Biochemist: The target is an Ig-like domain-containing protein from Eubacteriales: MKEYVSVTAKFDEDGSLLPLVINWDDGRKYKIDKITDIRFASSLKSGGVGVRYTCQIMNHTRYLYLESNRWFVEK

The starting binder is a nanobody, numbered sequentially: EVQLVESGGGLVQPGRSLTLSCAASGFTIRTSFLGWYRQAPGKQRELVAAIYGRTTYYADSVKGRFTISRDNAKNSIYLQMNSLRPEDTALYYCAAEGVVTDDHYWGQGTQVTVSS

Co-folded model of the target and the binder:
């Protein structure tokens, strides 16, 4: 189940969009300490392109998805 | 006006190589999801290779034989196809999708035919 979130992100020098902070609608902000992997998501054949970011947040590994210009996590 | 224009297709013998090119105009490829798709007669279109920043994807059927690349200065992407096989015969399409916008663009396709 997709849970859409607000994300503060930057473009890196290679043109990739890199997420920096996950912002929840209750005001919580989770800083992403490191991105350890970026890979294409399974929805590529439908004409939409998505990527999954493997994020380290306070010693936890979390997946963050970017698809169709929206950011989401799995619930 | 946004355009994607493929070139480099043709008829080649098995085991030979081809390089497909895709020139983009009206937008920058630097910040886009970019891909090569192919469709053979009677089959569904499939993603062959994709590139986003430094991240690449290859379909299992082409890994080790095909290489996607891009040249931001020429606003172009390429597909180097080595060790071609008859099953690689298809119409090859270049495609782009915006990261910030949800725009999708397709080229007209270039035919690759691999036969004796």
């Amino acid at each position: 189940m997709k849970e859409y979130v607000s994300v503060t992100a930057k473009f890196d020098e290679d043109g990739s969009l890199l997420p920096l902070v996950i912002n929840w609608d209750d005001g919580r902000k989770y800083k992403i300490d490191k991105i350890t992997d970026i890979r294409f998501a399974s929805s590529l054949k439908s004409g939409g392109v998505g990527v999954r970011y493997t994020c380290q947040i306070m010693n936890h590994t979390r997946y963050l998805y970017l698809e169709s210009n929206r950011w989401f996590v799995e619930k | 006006e946004v355009q994607l224009v493929e070139s480099g297709g043709g008829l080649v013998q098995p085991g030979r190589s081809l390089t497909l090119s895709c020139a983009a105009s009206g937008f920058t490829i630097r910040t886009s999801f970019l891909g090569w798709y192919r469709q053979a007669p009677g089959k569904q279109r499939e993603l062959v290779a994709a590139i986003y920043g430094r991240t690449t994807y290859y379909a299992d059927s082409v890994k080790g034989r095909f290489t996607i690349s891009r040249d931001n200065a020429k606003n172009s992407i390429y597909l180097q196809m080595n060790s071609l096989r008859p099953e690689d015969t298809a119409l090859y399409y270049c495609a782009a999708e915006g990261v910030v916008t949800d725009d999708h663009y397709w080229g007209q396709g270039t035919q690759v035919t691999v036969s004796s």

Structural biologist: Every structure and binding outcome we discuss is computed rather than measured.

Biochemist: The first trial is I51W+D102T, in the binder's CDR2 and CDR3 loops. The starting design has no reliable placement on the target, so the old contacts are unknown. Is the target predicted to be bound less tightly?

Structural biologist: Yes, less tightly. The variant cannot be placed reliably either, so no contact explains it. The starting design remains the parent, our best so far.

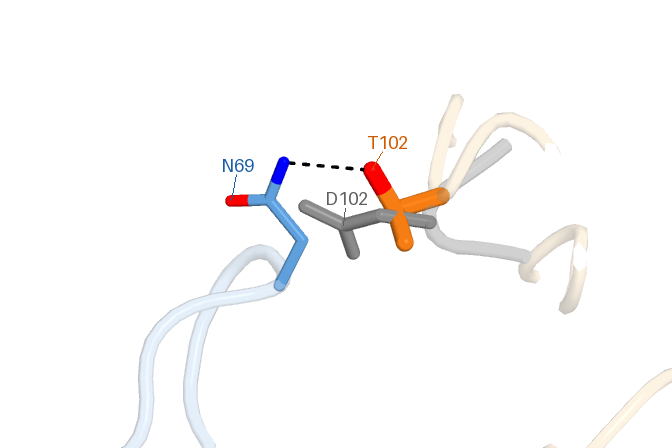
Binder swap D102T near target N69, with the old binder laid onto the new pose, the old side chain gray, the new one orange and the target blue. Only one of the repeated predictions is pictured each time, with dashes for its possible hydrogen bonds; the discussion ignores those that don't recur across predictions.

Biochemist: R30K+G53E keeps a positive charge in CDR1 and adds a negative one in CDR2. Is predicted binding preserved?

Structural biologist: No, it's reduced. The pose is still uncertain, which leaves the cause open.

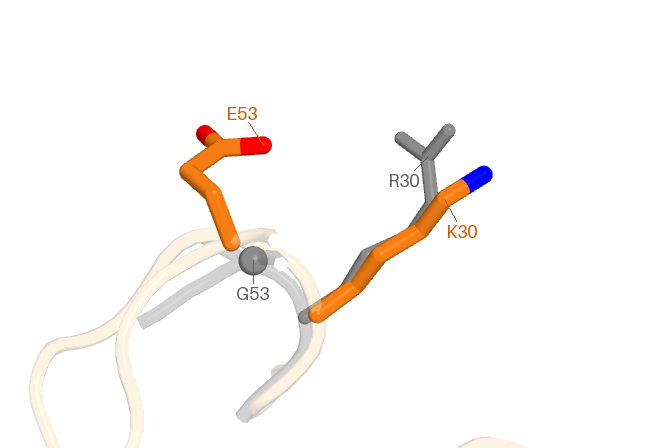
R30K+G53E, with the old binder laid onto the new pose and no target residue close enough to draw.

Biochemist: Y52D+Y57M removes two aromatic rings from CDR2. Does that leave predicted affinity intact?

Structural biologist: No, it drops. The rings may offer useful packing surface, but there is no dependable pose to support that guess.

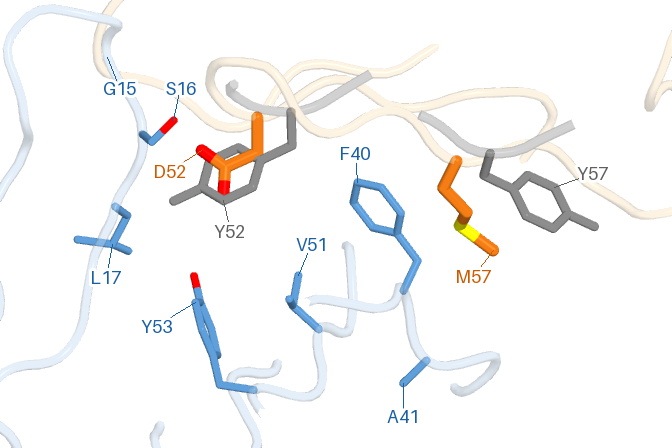
Y52D+Y57M, with target S16, L17, F40 and V51.

Biochemist: Up, down or flat: how does A50H+Y57K, putting polar side chains in CDR2, affect modelled binding?

Structural biologist: Down. Neither design settles convincingly on the target, so I cannot give a structural reason.

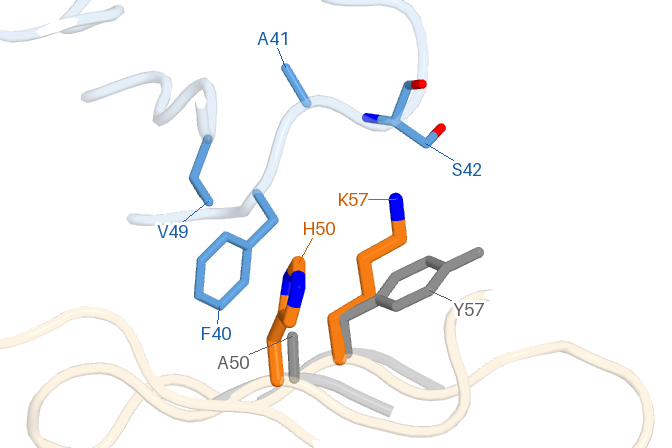
A50H+Y57K, with target F40, A41, S42 and V49.

Biochemist: R30K+F33I changes two CDR1 residues, again without known contacts. Do you expect looser binding?

Structural biologist: No, tighter binding is predicted, and a credible pose appears. Binder K30 hydrogen-bonds to the backbone of target E13 and rests against D14 and G15. Binder I33 meets target F40 and V49, a hydrophobic patch that may accommodate isoleucine better than a bulky ring. Neither swap is tested alone, and both pass into the new parent.

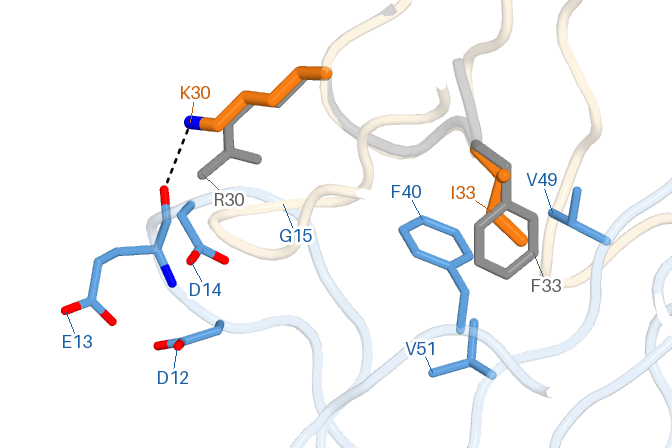
R30K+F33I, with target E13, D14, G15, F40 and V49.

Biochemist: Next is G53Q+V100S. Binder G53 grazes target D14 and S16, while binder V100 lies against target F11. Is binding preserved in the prediction?

Structural biologist: No, it's greatly reduced, and the pose becomes unreliable. Glutamine may crowd a tight spot, and serine is probably a poor partner for a phenyl ring.

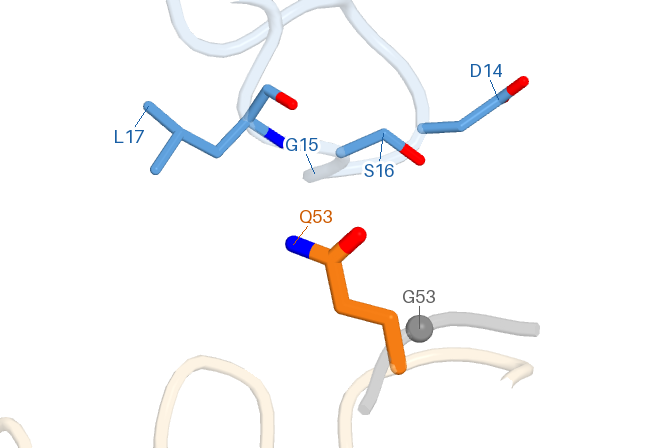
G53Q, with target D14, G15, S16 and L17.

Biochemist: I33H+H104T replaces the isoleucine touching target F40 and V49, and a histidine that hydrogen-bonds to the backbone of target G47. Is computed affinity intact?

Structural biologist: No, it drops sharply, with no trustworthy pose left. I suspect polar histidine suits the hydrophobic patch badly, though the other swap may contribute.

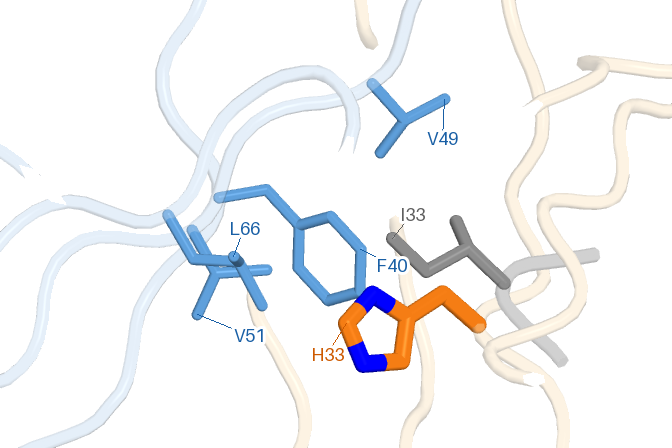
I33H, with target F40, V49, V51 and L66.

Biochemist: I33G+Y52W changes that isoleucine along with binder Y52, which contacts target S16, F40 and V51 and hydrogen-bonds to the L17 backbone. Is predicted binding up, down or flat?

Structural biologist: Far down, and the binder loses its defined placement. Glycine would strip away hydrophobic packing, while tryptophan may not fit the tyrosine's space.

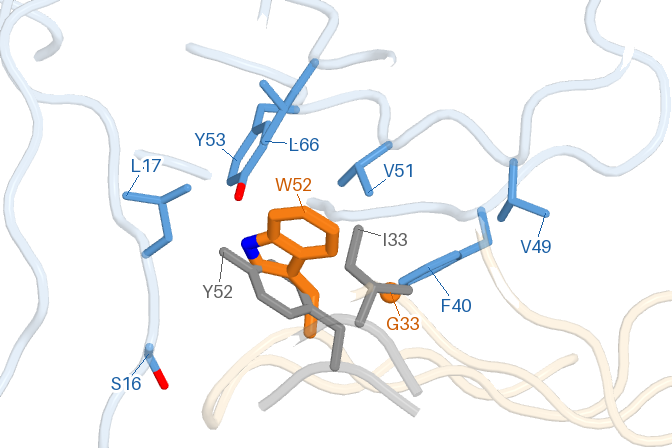
I33G+Y52W, with target S16, L17, F40, V49 and V51.

Biochemist: G53H+Y57V replaces the glycine beside target D14 and S16 and a tyrosine resting on target F40. Is the modelled grip weaker?

Structural biologist: Yes, much weaker. New contacts cannot be assigned, but crowding at the glycine site and lost aromatic packing are both plausible causes.

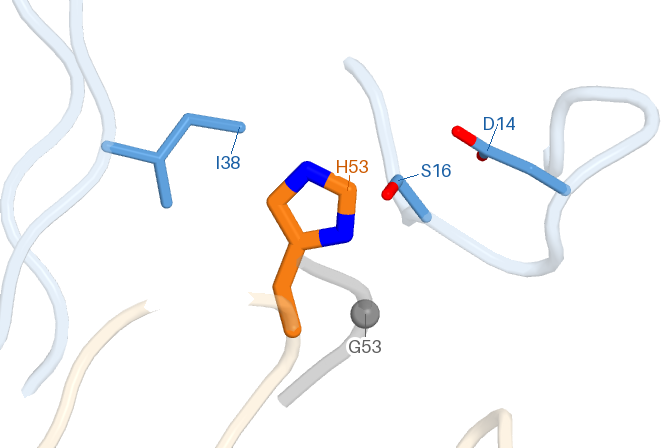
G53H, with target D14, S16 and I38.

Biochemist: In A50G+Y52W, both outgoing residues touch target F40, and the tyrosine also bonds to target L17. Is predicted binding preserved?

Structural biologist: No, it's reduced. Binder G50 hardly reaches target F40. Binder W52 spreads over target S16, L17, F40, V51 and Y53 but lacks the hydrogen bond. Binder R70 also loses its bond to the target D14 backbone, and binder V99 leaves target L66. The broader ring apparently cannot offset those losses.

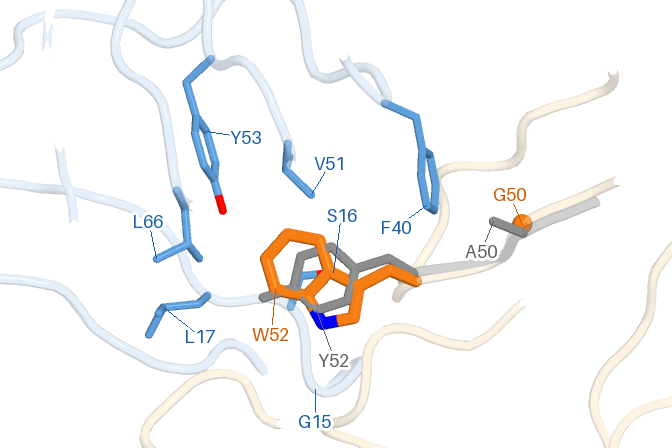
A50G+Y52W, with target S16, L17, F40, V51 and Y53.

Biochemist: Now D102G+H104T, in CDR3. The aspartate only brushes target S68 and N69, and the histidine bonds to the target G47 backbone. Does predicted affinity stay intact?

Structural biologist: It actually increases, making this the parent. Binder G102 still only skims those residues, and T104 has no consistent contact. The gains lie nearby: binder E97 hydrogen-bonds to the target S68 backbone, and the backbones of binder V100 and T101 bond to target N69. The smaller residues may let the loop settle differently.

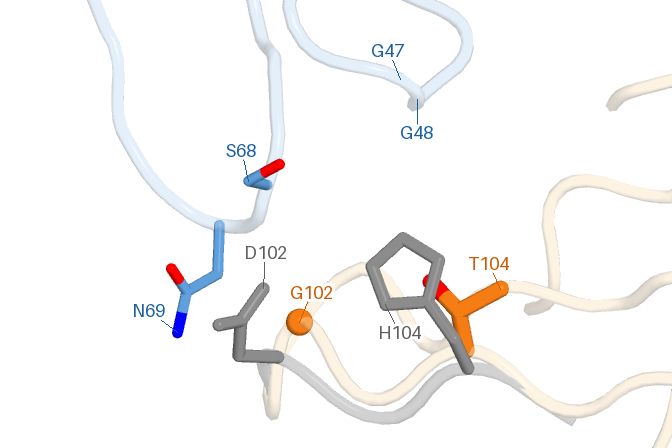
D102G+H104T, with target G47, G48, S68 and N69.

Biochemist: G53H+T55L replaces the glycine near target D14 and S16 and a threonine lying along target I38, R39 and F40. Up, down or flat for computed binding?

Structural biologist: Down. Binder H53 touches target G15 and S16 and hydrogen-bonds to their backbones, while L55 keeps the threonine's partners. However, binder Y52 loses target S16, and binder V99 loses target L66. The added bulk may displace neighbours, costing more than the new bonds return.

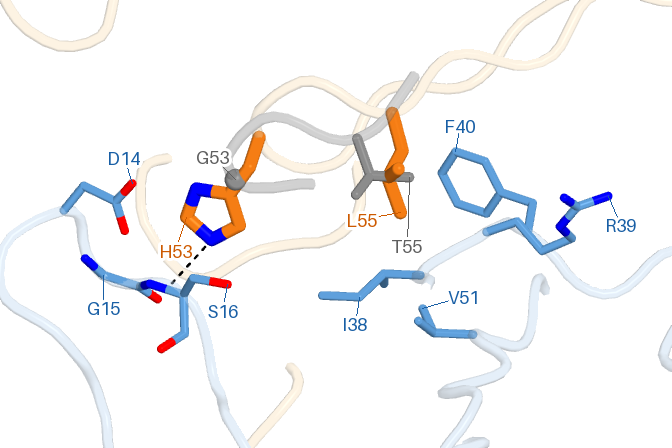
G53H+T55L, with target G15, S16, I38, R39 and F40.

Biochemist: T31Y+G102Q enlarges a threonine that contacts target F11 and G15, and the glycine skimming target S68 and N69. Is the target predicted to be held less tightly?

Structural biologist: No, about equally tightly, so the parent stays. Binder Y31 keeps the same partners, and Q102 touches and hydrogen-bonds to target N69. Binder E97 and T101 lose their bonds to target S68 and N69, so gains and losses may cancel.

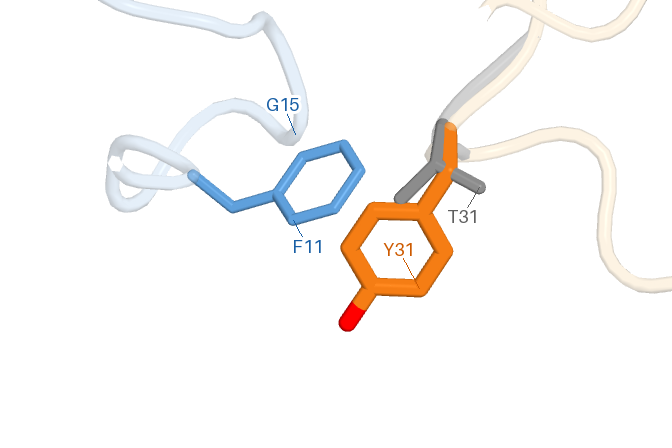
T31Y, with target F11 and G15.

Biochemist: With I51L+Y52M, the old isoleucine scarcely meets target F40, while the tyrosine engages target S16, L17, F40 and V51. Is modelled binding preserved?

Structural biologist: Yes, essentially, though the swaps are not kept. Binder L51 remains peripheral, and M52 holds target F40 and V51 without the hydrogen bond. Binder T31 loses target G15, and binder V99 loses target L66. This suggests that well-fitting hydrophobic packing matters more at binder position 52 than the bond does.

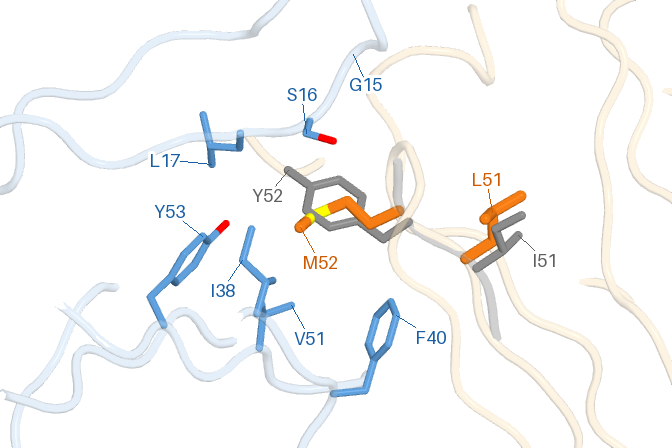
I51L+Y52M, with target S16, L17, F40 and V51.

Biochemist: T31H+G102L again replaces the threonine on target F11 and G15 and the glycine near target S68 and N69. Is expected affinity intact?

Structural biologist: No, it drops. Binder H31 keeps that packing and adds a bond to the target G15 backbone, while binder L102 leans on target S68 and N69. Yet binder K30 and T101 lose their bonds to target E13 and N69, respectively, which may outweigh the additions.

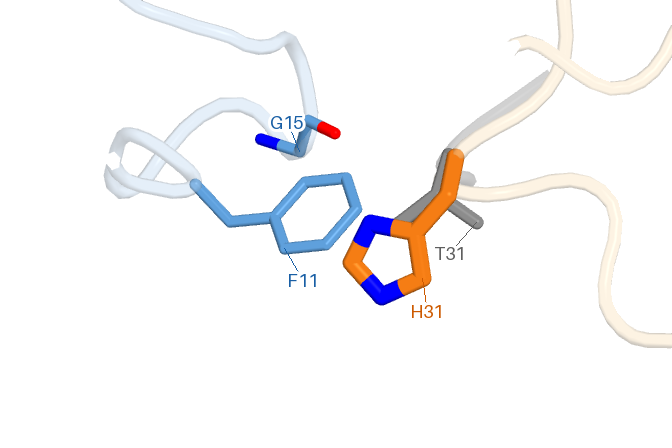
T31H, with target F11 and G15.

Biochemist: Consider E97M+G98D. The glutamate bonds to the target S68 backbone, and the glycine has no stable contact. Does predicted binding go up, down or stay flat?

Structural biologist: Up, by a lot, and this becomes the parent. Binder M97 nestles against target L44, G47 and G48, while binder D98 just grazes target V49. The binder's framework joins in: Y37 bonds to the target L44 backbone and touches target G47, and binder L47 meets target L44. Binder T55 loses its packing against target I38, and binder V100 and T101 lose their bonds to target N69. Covering this nonpolar stretch probably more than compensates, although the two swaps' effects cannot be separated.

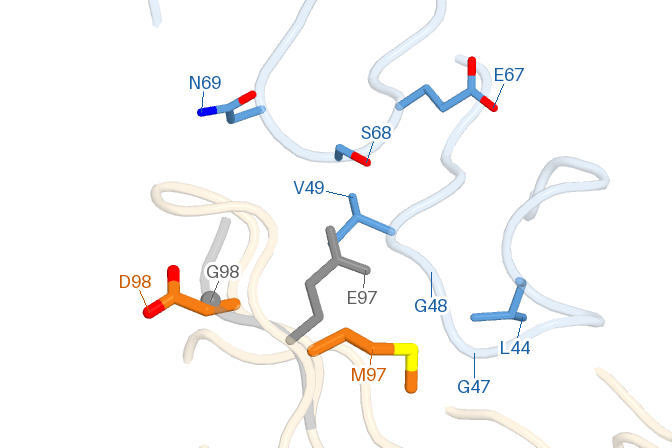
E97M+G98D, with target L44, G47, G48, V49 and S68.

Biochemist: Y52K+T55A replaces the tyrosine on target S16, L17, F40 and V51, and a threonine that now bonds to the target I38 backbone and touches F40. Is binding predicted to loosen?

Structural biologist: Yes, greatly, and no reliable pose remains. Lysine would bring a charge onto a hydrophobic surface, and alanine has no hydroxyl for hydrogen bonding. Either could be responsible.

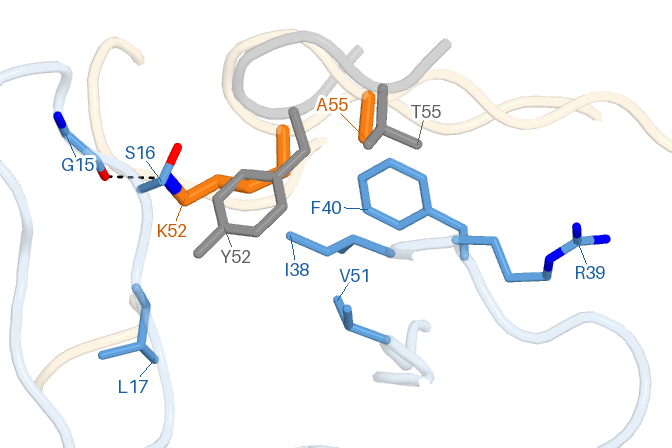
Y52K+T55A, with target L17, I38, F40 and V51.

Biochemist: Y57V+M97F replaces the tyrosine against target F40 and the methionine against target L44, G47 and G48. Is computed binding preserved?

Structural biologist: No, it's greatly reduced. Binder V57 still touches target F40, binder F97 meets target L44, G47 and V49, and binder T101 regains its bond to target N69. But binder K30 and L47 lose packing with target D14 and K45, respectively, and binder T104 loses a bond it makes in the parent to the target G47 backbone. A shorter valine or a rigid ring may fit less well, though the contacts only partly explain so large a fall.

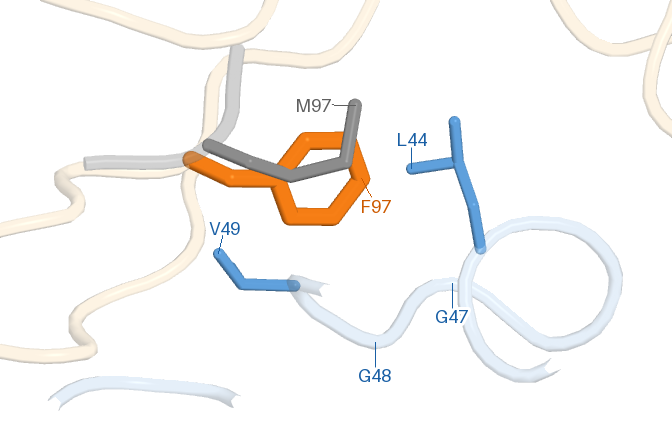
M97F, with target L44, G47, G48 and V49.

Biochemist: Which design comes out best overall?

Structural biologist: The one carrying R30K+F33I+E97M+G98D+D102G+T104's parent swap, H104T, which has a confidently modelled interface and is predicted to bind far better than the start: EVQLVESGGGLVQPGRSLTLSCAASGFTIKTSILGWYRQAPGKQRELVAAIYGRTTYYADSVKGRFTISRDNAKNSIYLQMNSLRPEDTALYYCAAMDVVTGDTYWGQGTQVTVSS

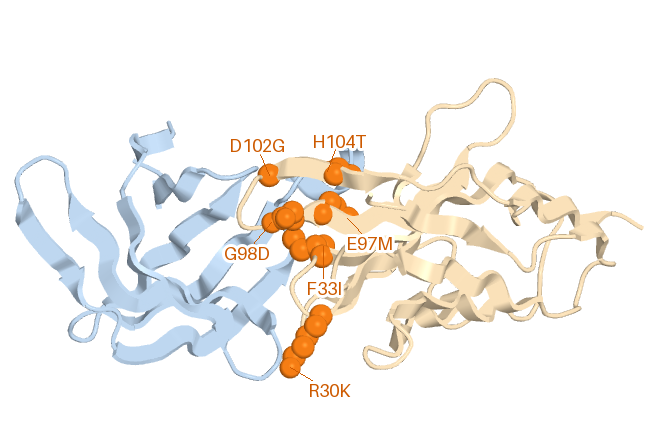
The final complex, with the target pale blue, the binder pale orange and side chains that differ from the start as orange spheres.

Biochemist: What does this target want from a binder?

Structural biologist: The predictions favor hydrophobic cover around target F40, V49 and V51. The binder supplies it through aliphatic I33, small A50, aromatic Y57 and a tyrosine at 52, where methionine also seems tolerated. Around target L44 and G47, they favor a flexible nonpolar side chain, binder M97, supported by framework Y37, L47 and W106. Binder T31, V99 and V100 cover target F11.

Polar contacts complete the site. Binder K30, T55 and T104 bond to the target backbone at E13, I38 and G47, respectively, and binder R54 forms a salt bridge with target D14. Glycine appears to suit binder positions 53 and 102.

Because the swaps come in pairs, rules for single positions remain inferences. Still, the predictions argue against histidine or glycine at binder position 33, charge or tryptophan at 52, bulk at 53 and removing the ring at 57. They also discourage adding a hydrogen bond at the expense of contacts the neighbouring residues already make.